# Reshaping a minibinder against a DUF5082 protein

The target is a DUF5082 domain-containing protein from Lachnospiraceae.

Target sequence: MGTSSDEQRRQRELQNARSQKSGYERERADKESTCRQNREKISRLKTVKSNLETQKAVAKGRYQSLKDYAESGSQFTEWTGNKSTKTANEFNSTIVPGYDTYVDRIDEILDAVCDEITRLENENMQLNGDILHLGSLINSLINTIEKLCN

Starting binder: DEEIDDFFEDKKEKLNKAEKDEDSEDDIDEYADLYEELKKFIEKNAEDDFLKEIIEKANKGFEKAKNKKEKILILGIAFDLALYVYAKILIS

Predicted structure:
């Protein structure tokens, strides 16, 4: 049978264990929330990456159509040439040669998107490790609290 | 941001349909609506001078285009620019 001093010590230890558990639970919840936000952003980045890759794949054909149209004197020439040769030349001088530049910019942004996906995946790997460690600490405190209550 | 993903999926479907049907005499007004939505997204969100220059030329080209094939080509350019702008937003 415990003494009054032993009971007071037990109550202090119980209060401390519960407070510590609550702190770890809050920290874990915050890390879980960040991990979910990162997964949502990764999903959006992967969708944009796939769409950009698809558009890059068709860009060569689109570029060739613009070149053929500009060289043939076709309906694009009428679109740009019959009433304003200046407007036609500005369009062709910007869009046609700029499409190679645009394809290069697609490659640059694809690299940046991949880098961001990797950065977020690495952050989530670290967060998941932290979450598992906090879960272990919380389980230990649950056992301590159970022993102190019984 | 979730609405932006739906926006791009809707525009991708409409562009793909238009590209498959480029020779038909079907309604050109639907392409103008699609272009206007892409244009607004680009103009609202583009920060690069190179993008602003290209969209300015595309606006003039789309206005002057006489047939579906010409409009569809400019729509493709506008969709590519809008995707690039969205990717820049996501990584910023």
């Amino acid at each position: 049978m415990g003494t009054s001093s032993d009971e007071q010590r037990r109550q202090r230890e119980l209060q401390n264990a519960r407070s510590q558990k609550s702190g770890y639970e809050r920290e874990r919840a915050d890390k879980e929330s960040t991990c979910r936000q990162n997964r949502e952003k990764i999903s959006r980045l992967k969708t944009v990456k796939s769409n950009l890759e698809t558009q890059k794949a068709v860009a060569k054909g689109r570029y060739q159509s613009l070149k053929d149209y500009a060289e043939s004197g076709s309906q694009f020439t009428e679109w740009t040439g019959n009433k304003s040769t200046k407007t036609a030349n500005e369009f062709n001088s910007t869009i046609v040669p700029g499409y190679d530049t645009y394809v290069d910019r697609i490659d640059e942004i694809l690299d940046a998107v991949c880098d961001e996906i990797t950065r977020l995946e690495n952050e989530n790997m670290q967060l998941n490790g932290d979450i598992l460690h906090l879960g272990s600490l919380i389980n230990s405190l649950i056992n301590t609290i159970e022993k102190l209550c019984n | 941001d979730e609405e932006i993903d739906d926006f791009f999926e809707d525009k991708k479907e409409k562009l793909n349909k238009a590209e498959k049907d480029e020779d038909s005499e079907d309604d050109i007004d639907e392409y103008a609506d699609l272009y206007e939505e892409l244009k607004k997204f680009i103009e609202k969100n583009a920060e690069d001078d190179f993008l602003k220059e290209i969209i300015e030329k595309a606006n003039k080209g789309f206005e002057k285009a006489k047939n579906k094939k010409e409009k569809i080509l400019i729509l493709g350019i506008a969709f590519d620019l809008a995707l690039y702008v969205y990717a820049k937003i996501l990584i910023s």

All structures and outcomes here come from computation, and none has been measured in an experiment.

## Binder helix 4 and its surroundings

The first candidate makes two swaps in the binder, E9M and L83P. E9, on helix 1, only grazes target N51, while L83, on helix 4, rests against target N51 and L52. Predicted affinity is retained from the starting design, which remains the incumbent, the design to beat. M9 stays peripheral, P83 just brushes target L52, and binder D80 gains a hydrogen bond to target Q55. Proline usually strains a helix, so adjustments nearby may be offsetting its cost.

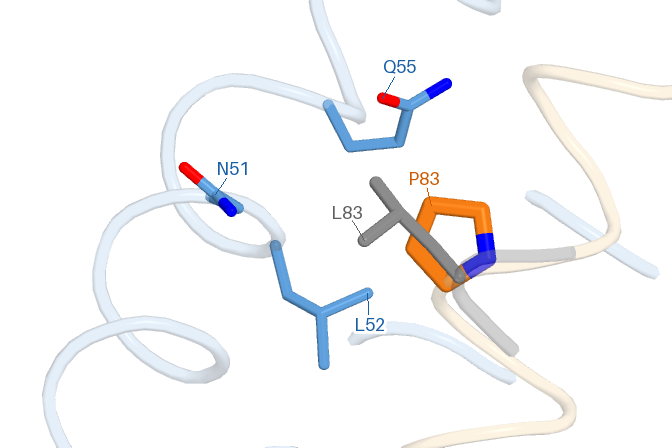
Binder swap L83P beside target N51, L52 and Q55, with the old side chain gray, the new one orange and target residues blue. Dashes in these pictures mark polar contacts in a single prediction; only those that persist from model to model count as bonds in the text.

Next come D80E and A87L, both on helix 4. D80 lies against target Q55 and Y102, forms a salt bridge with R62 and hydrogen-bonds to Y99 and Y102; A87 meets target I109. Predicted affinity after these swaps stands far below that of the incumbent. The binder can no longer be placed reliably. Both side chains grow, so disturbed polar geometry or crowding could be responsible, but neither swap is tested alone.

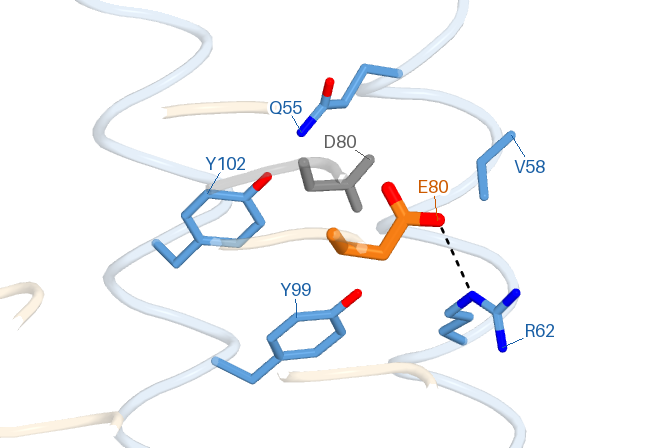
Binder swap D80E among target Q55, R62, Y99 and Y102.

E19Q neutralizes a helix 1 glutamate that pairs with target R62, and A65S alters a loop residue at the edge of target W79. Against the incumbent, this candidate ties on predicted affinity and is set aside. Q19 keeps only faint contact with target R62, and S65 grazes target T87. The salt bridge seems dispensable here, perhaps because binder D80 also pairs with that arginine.

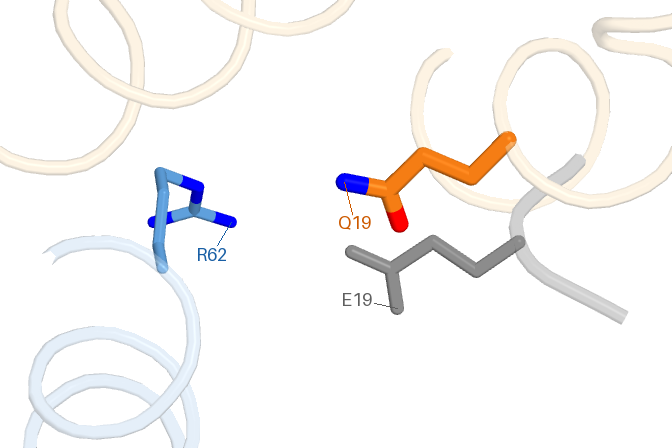
Binder swap E19Q beside target R62.

A58L enlarges a helix 3 residue that skims target F91, while N67K replaces a loop residue hydrogen-bonded to target Q75. Modelled affinity is essentially unchanged, and the incumbent stays. L58 reaches target I95, and K67 keeps the hydrogen bond while adding a salt bridge to target E78. Binder K66 loses its own bridge to E78, however, so the loop may simply have traded one lysine for another.

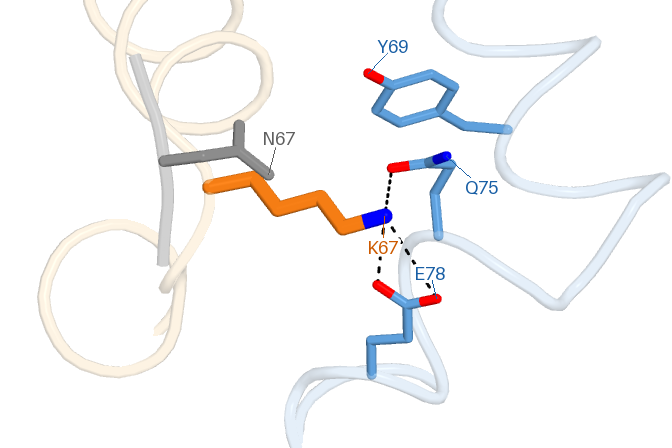
Binder swap N67K near target Y69, Q75 and E78.

The next candidate combines E53L and I54V on helix 3 with L90I on helix 4. E53 contacts target T94, and I54 target I95. L90 nestles among target R44, L45 and V48, with a backbone hydrogen bond to K41. Expected affinity falls far below the incumbent's. No dependable bound arrangement emerges, so contacts cannot identify the cause. Isoleucine branches closer to the backbone and might fit leucine's site poorly, but the helix 3 swaps could equally contribute.

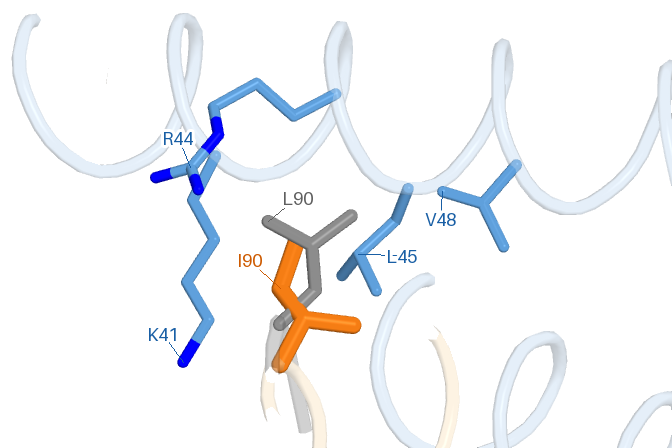
Binder swap L90I among target K41, R44, L45 and V48.

## Helix 4 and the loop leading into it

L73K and Y86L lie toward opposite ends of helix 4. L73 spreads across target R62, S65, L66 and F76, while Y86 leans on target V48. This candidate ties with the incumbent on computed affinity and is not kept. K73 retains only target S65, and L86 still meets V48. Leucine apparently supplies enough nonpolar surface at position 86; the contacts do not explain why the losses at 73 are tolerated.

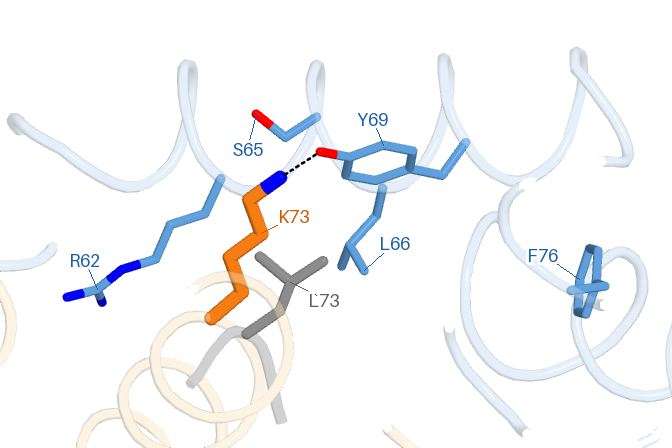
Binder swap L73K near target R62, S65, L66 and F76.

E9S shortens the helix 1 residue that grazes target N51, and I74L reshapes a helix 4 side chain lying against target W79. Predicted affinity is retained, leaving the incumbent in place. S9 has no lasting partner, and L74 only brushes target F91. With both methionine and serine tolerated, position 9 probably contributes little.

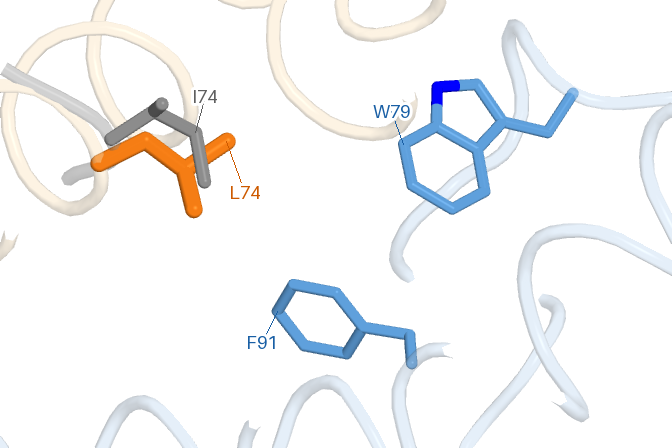
Binder swap I74L beside target W79 and F91.

K66E reverses the charge of the loop lysine bridged to target E78, and S92H changes the binder's terminal residue, in light contact with target K41. Modelled affinity stands level with that of the incumbent, which stays. E66 now lies against target K83, and H92 makes no steady contact. Binder K64 leaves target W79 for a salt bridge with target E90, suggesting that this region can exchange charged partners at little cost.

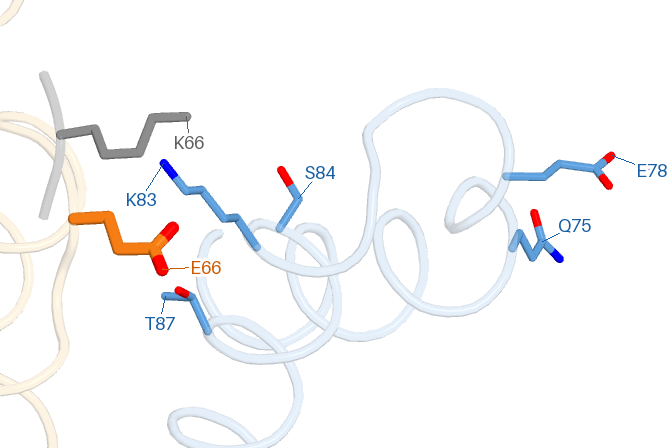
Binder swap K66E near target E78, K83 and T87.

F79K is now paired with L83P, both on helix 4. F79 rests on target Q55, and L83 on target N51 and L52. Against the incumbent, the pair ties on predicted affinity and is dropped. Both new residues make only glancing contacts. As with the earlier proline, binder G76 gains a backbone hydrogen bond to target R62 and binder F50 reaches target Y102, a recurring adjustment that may compensate.

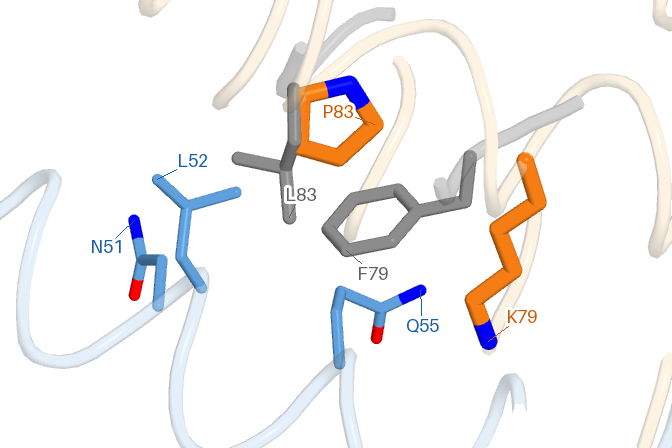
Binder swaps L83P and F79K beside target N51, L52 and Q55.

## The face formed by helices 3 and 4

F50Y and G61N both fall on helix 3. F50 lies against target R105, and G61 makes a backbone hydrogen bond to target W79. Predicted affinity improves, and this candidate becomes the incumbent. Y50 keeps the R105 contact, while N61 meets target T87 and hydrogen-bonds to target E90. Asparagine offers this polar patch a side chain where glycine had none, a plausible source of the gain, though tyrosine may share the credit.

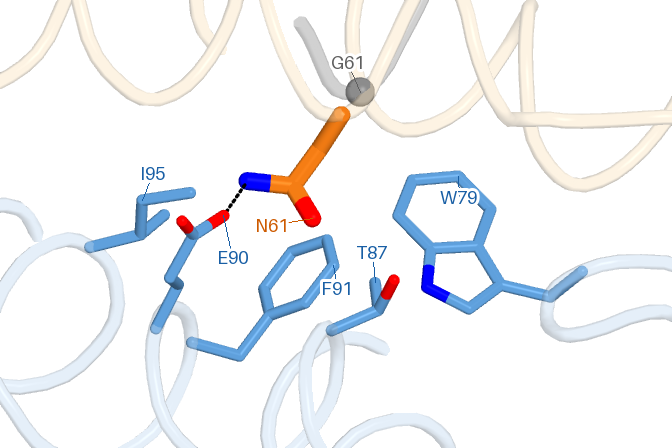
Binder swap G61N among target W79, T87, E90 and F91.

L73I and I74L exchange neighboring side chains on helix 4. In the new incumbent, L73 contacts target R62, L66 and Y69, and I74 contacts target F91. Computed affinity after the exchange stands level with the incumbent's, so it is not adopted. I73 keeps target L66 and Y69, L74 has no steady partner, and binder A58 reaches target I95. The exact branching at these positions seems to matter little.

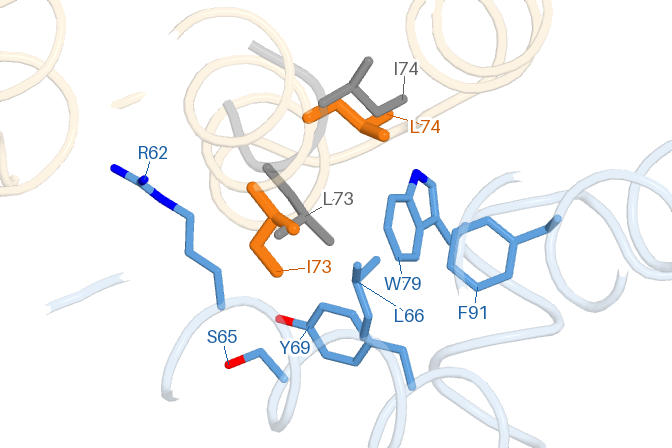
Binder swaps L73I and I74L near target R62, L66, Y69 and F91.

K64L replaces a helix 3 lysine that currently has no stable target contact, and I77V trims a helix 4 residue touching target I95 and Y99. Against the incumbent, this candidate wins on predicted affinity, and both swaps are carried forward. L64 settles against target W79 and T87, with a backbone hydrogen bond to W79, while V77 meets target L66 and Y99. Leucine may suit the tryptophan's nonpolar face, and valine may seat more easily, but their effects cannot be separated.

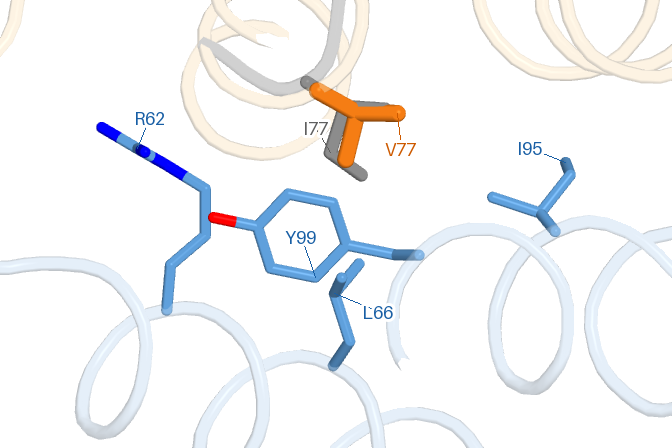
Binder swap I77V among target L66, I95 and Y99.

The next candidate carries D48E, I54V and I74L. Loop residue D48 has no steady partner, I54 now sits over target G98, and I74 skims target F91. Modelled affinity improves over the incumbent, and all three swaps are kept. E48 forms a salt bridge with target R105, V54 contacts target T94 and G98, and L74 lightly touches target L66 and F91. Glutamate's longer reach is an appealing explanation, although it is not isolated. I54V also appeared in an earlier heavy loss, which shows why a group's result cannot be assigned to each member.

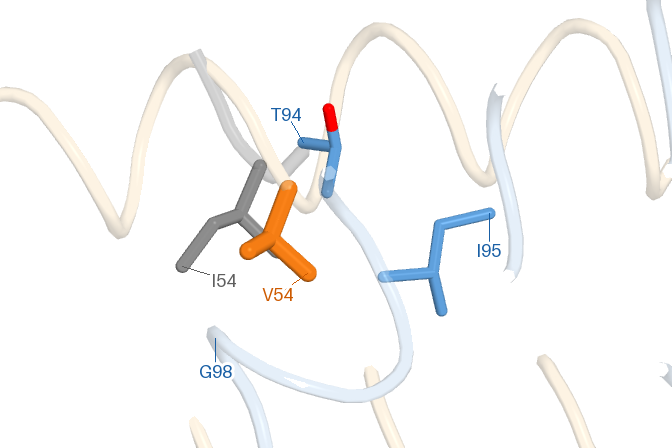
Binder swap I54V beside target T94, I95 and G98.

L15F enlarges a helix 1 residue with no regular target contact, and A58L enlarges one that already meets target I95. Expected affinity stands level with that of the incumbent, and neither swap is kept. F15 only grazes target Q55 and R62, and L58 has the same partner as the alanine. The extra bulk apparently finds little new surface to cover.

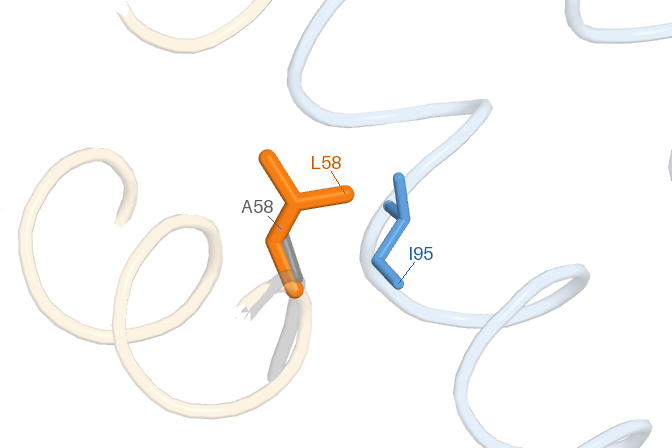
Binder swap A58L beside target I95.

## Around target R62, R105 and T94

E19Q, E48R and Y84I come together. E19 and E48 form salt bridges with target R62 and R105 respectively, and Y84, on helix 4, lies across target Y102, R105 and I109. Against the incumbent, this candidate loses heavily on predicted affinity. Both bridges disappear, R48 finds no stable partner, and I84 keeps only target Y102 and I109. Since E19Q was tolerated earlier, suspicion falls mainly on the swaps around target R105, which loses both an opposite charge and an aromatic neighbor.

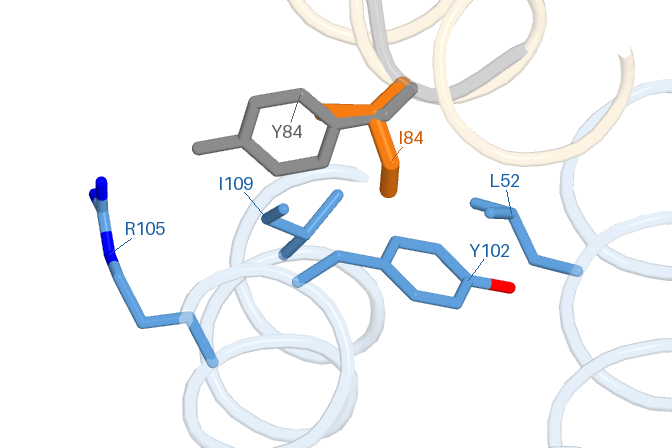
Binder swap Y84I among target Y102, R105 and I109.

Y50K and E53L alter helix 3, where Y50 now covers target G98 and T101 and E53 just reaches target T94. Predicted affinity is greatly diminished versus the incumbent. The modelled complex is too uncertain to read new contacts from. Lysine may be a poor substitute for a ring lying over glycine, especially near positive target R105. Yet E53L has now appeared in two heavy losses, so it could also be responsible.

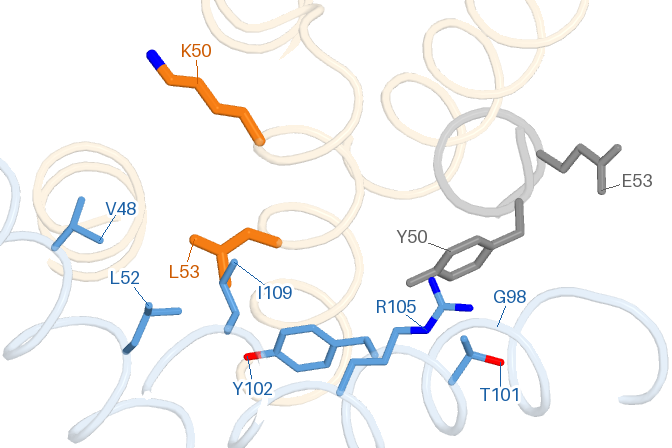
Binder swaps Y50K and E53L, with the variant laid onto the earlier design's pose, near target G98, T101 and R105.

E19R and F79R introduce arginines where E19 pairs with target R62 and F79 rests on target Q55. Computed affinity after these swaps stands below that of the incumbent. R19 loses the bridge and only skims target N51 and T54, while R79 keeps slight contact with Q55. Neutralizing position 19 and placing lysine at 79 were each tolerated in other candidates, so the accumulated positive charge near target R62 may be the problem.

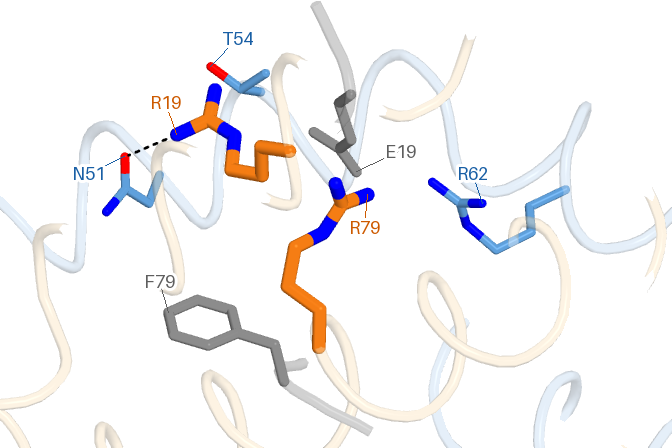
Binder swaps E19R and F79R, with the old binder laid onto the new pose, near target N51, T54 and R62.

Another candidate combines K12R, K57A and F79Y. K12, on helix 1, hydrogen-bonds to target N51; K57, on helix 3, stretches along target E90, T94 and I95; and F79 meets target Q55. Against the incumbent, it ties on predicted affinity and is not adopted. R12 merely brushes target T54, A57 keeps target T94 and I95, and Y79 stays on Q55. Neither lysine appears essential.

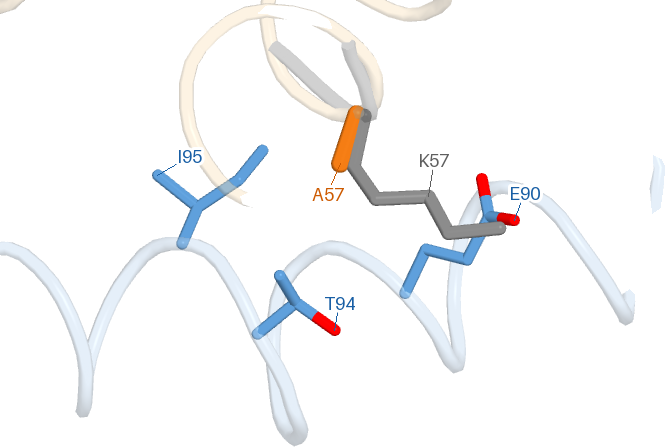
Binder swap K57A beside target E90, T94 and I95.

## The interface as a whole

The best design overall carries D48E, F50Y, I54V, G61N, K64L, I74L and I77V. Its predicted affinity is far above that of the starting binder, and its interface is modelled with confidence.

Final binder: DEEIDDFFEDKKEKLNKAEKDEDSEDDIDEYADLYEELKKFIEKNAEEDYLKEVIEKANKNFELAKNKKEKILLLGVAFDLALYVYAKILIS

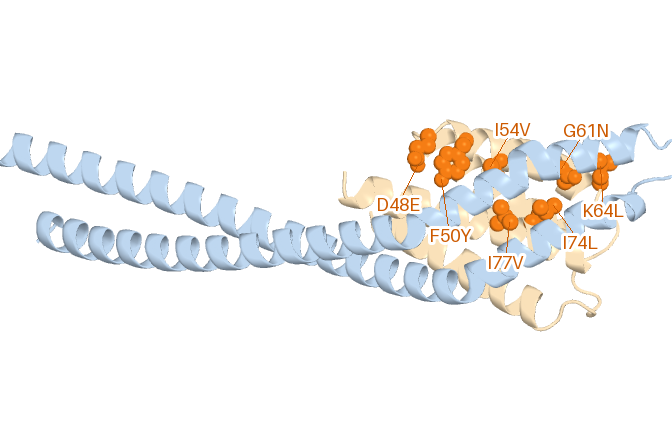
The whole final complex, with the target pale blue, the binder pale orange and side chains that differ from the start as orange spheres.

The predictions favor a largely nonpolar helix 4 with a polar anchor in its middle. Binder D80 pairs with target R62 and hydrogen-bonds to target Y99. Around it, a compact hydrophobic residue at binder position 77 meets target L66 and Y99, an aromatic at 84 spans target Y102, R105 and I109, alanine at 87 fits against target I109, and leucine at 90 sits among target R44, L45 and V48. Every candidate that alters 80, 84, 87 or 90 fares far worse, though always with other swaps present.

On and beside helix 3, the predictions favor glutamate at 48 to reach target R105, an aromatic at 50 over target G98 and T101, and a modest hydrophobic residue at 54. Asparagine at 61 and leucine at 64 each arrive with a gain, but their partners shift to target F91 and K83 respectively in the final model, so their earlier hydrogen bonds deserve caution. Binder positions 9, 58, 66, 73, 74, 83 and 86 look more forgiving.

The changes to avoid, on these predictions, are positive charges at binder 48 or 50, arginines at 19 and 79 together, and extra bulk at 80 and 87 together. Leucine at 53 and isoleucine at 90 also remain suspect, although neither is tested alone.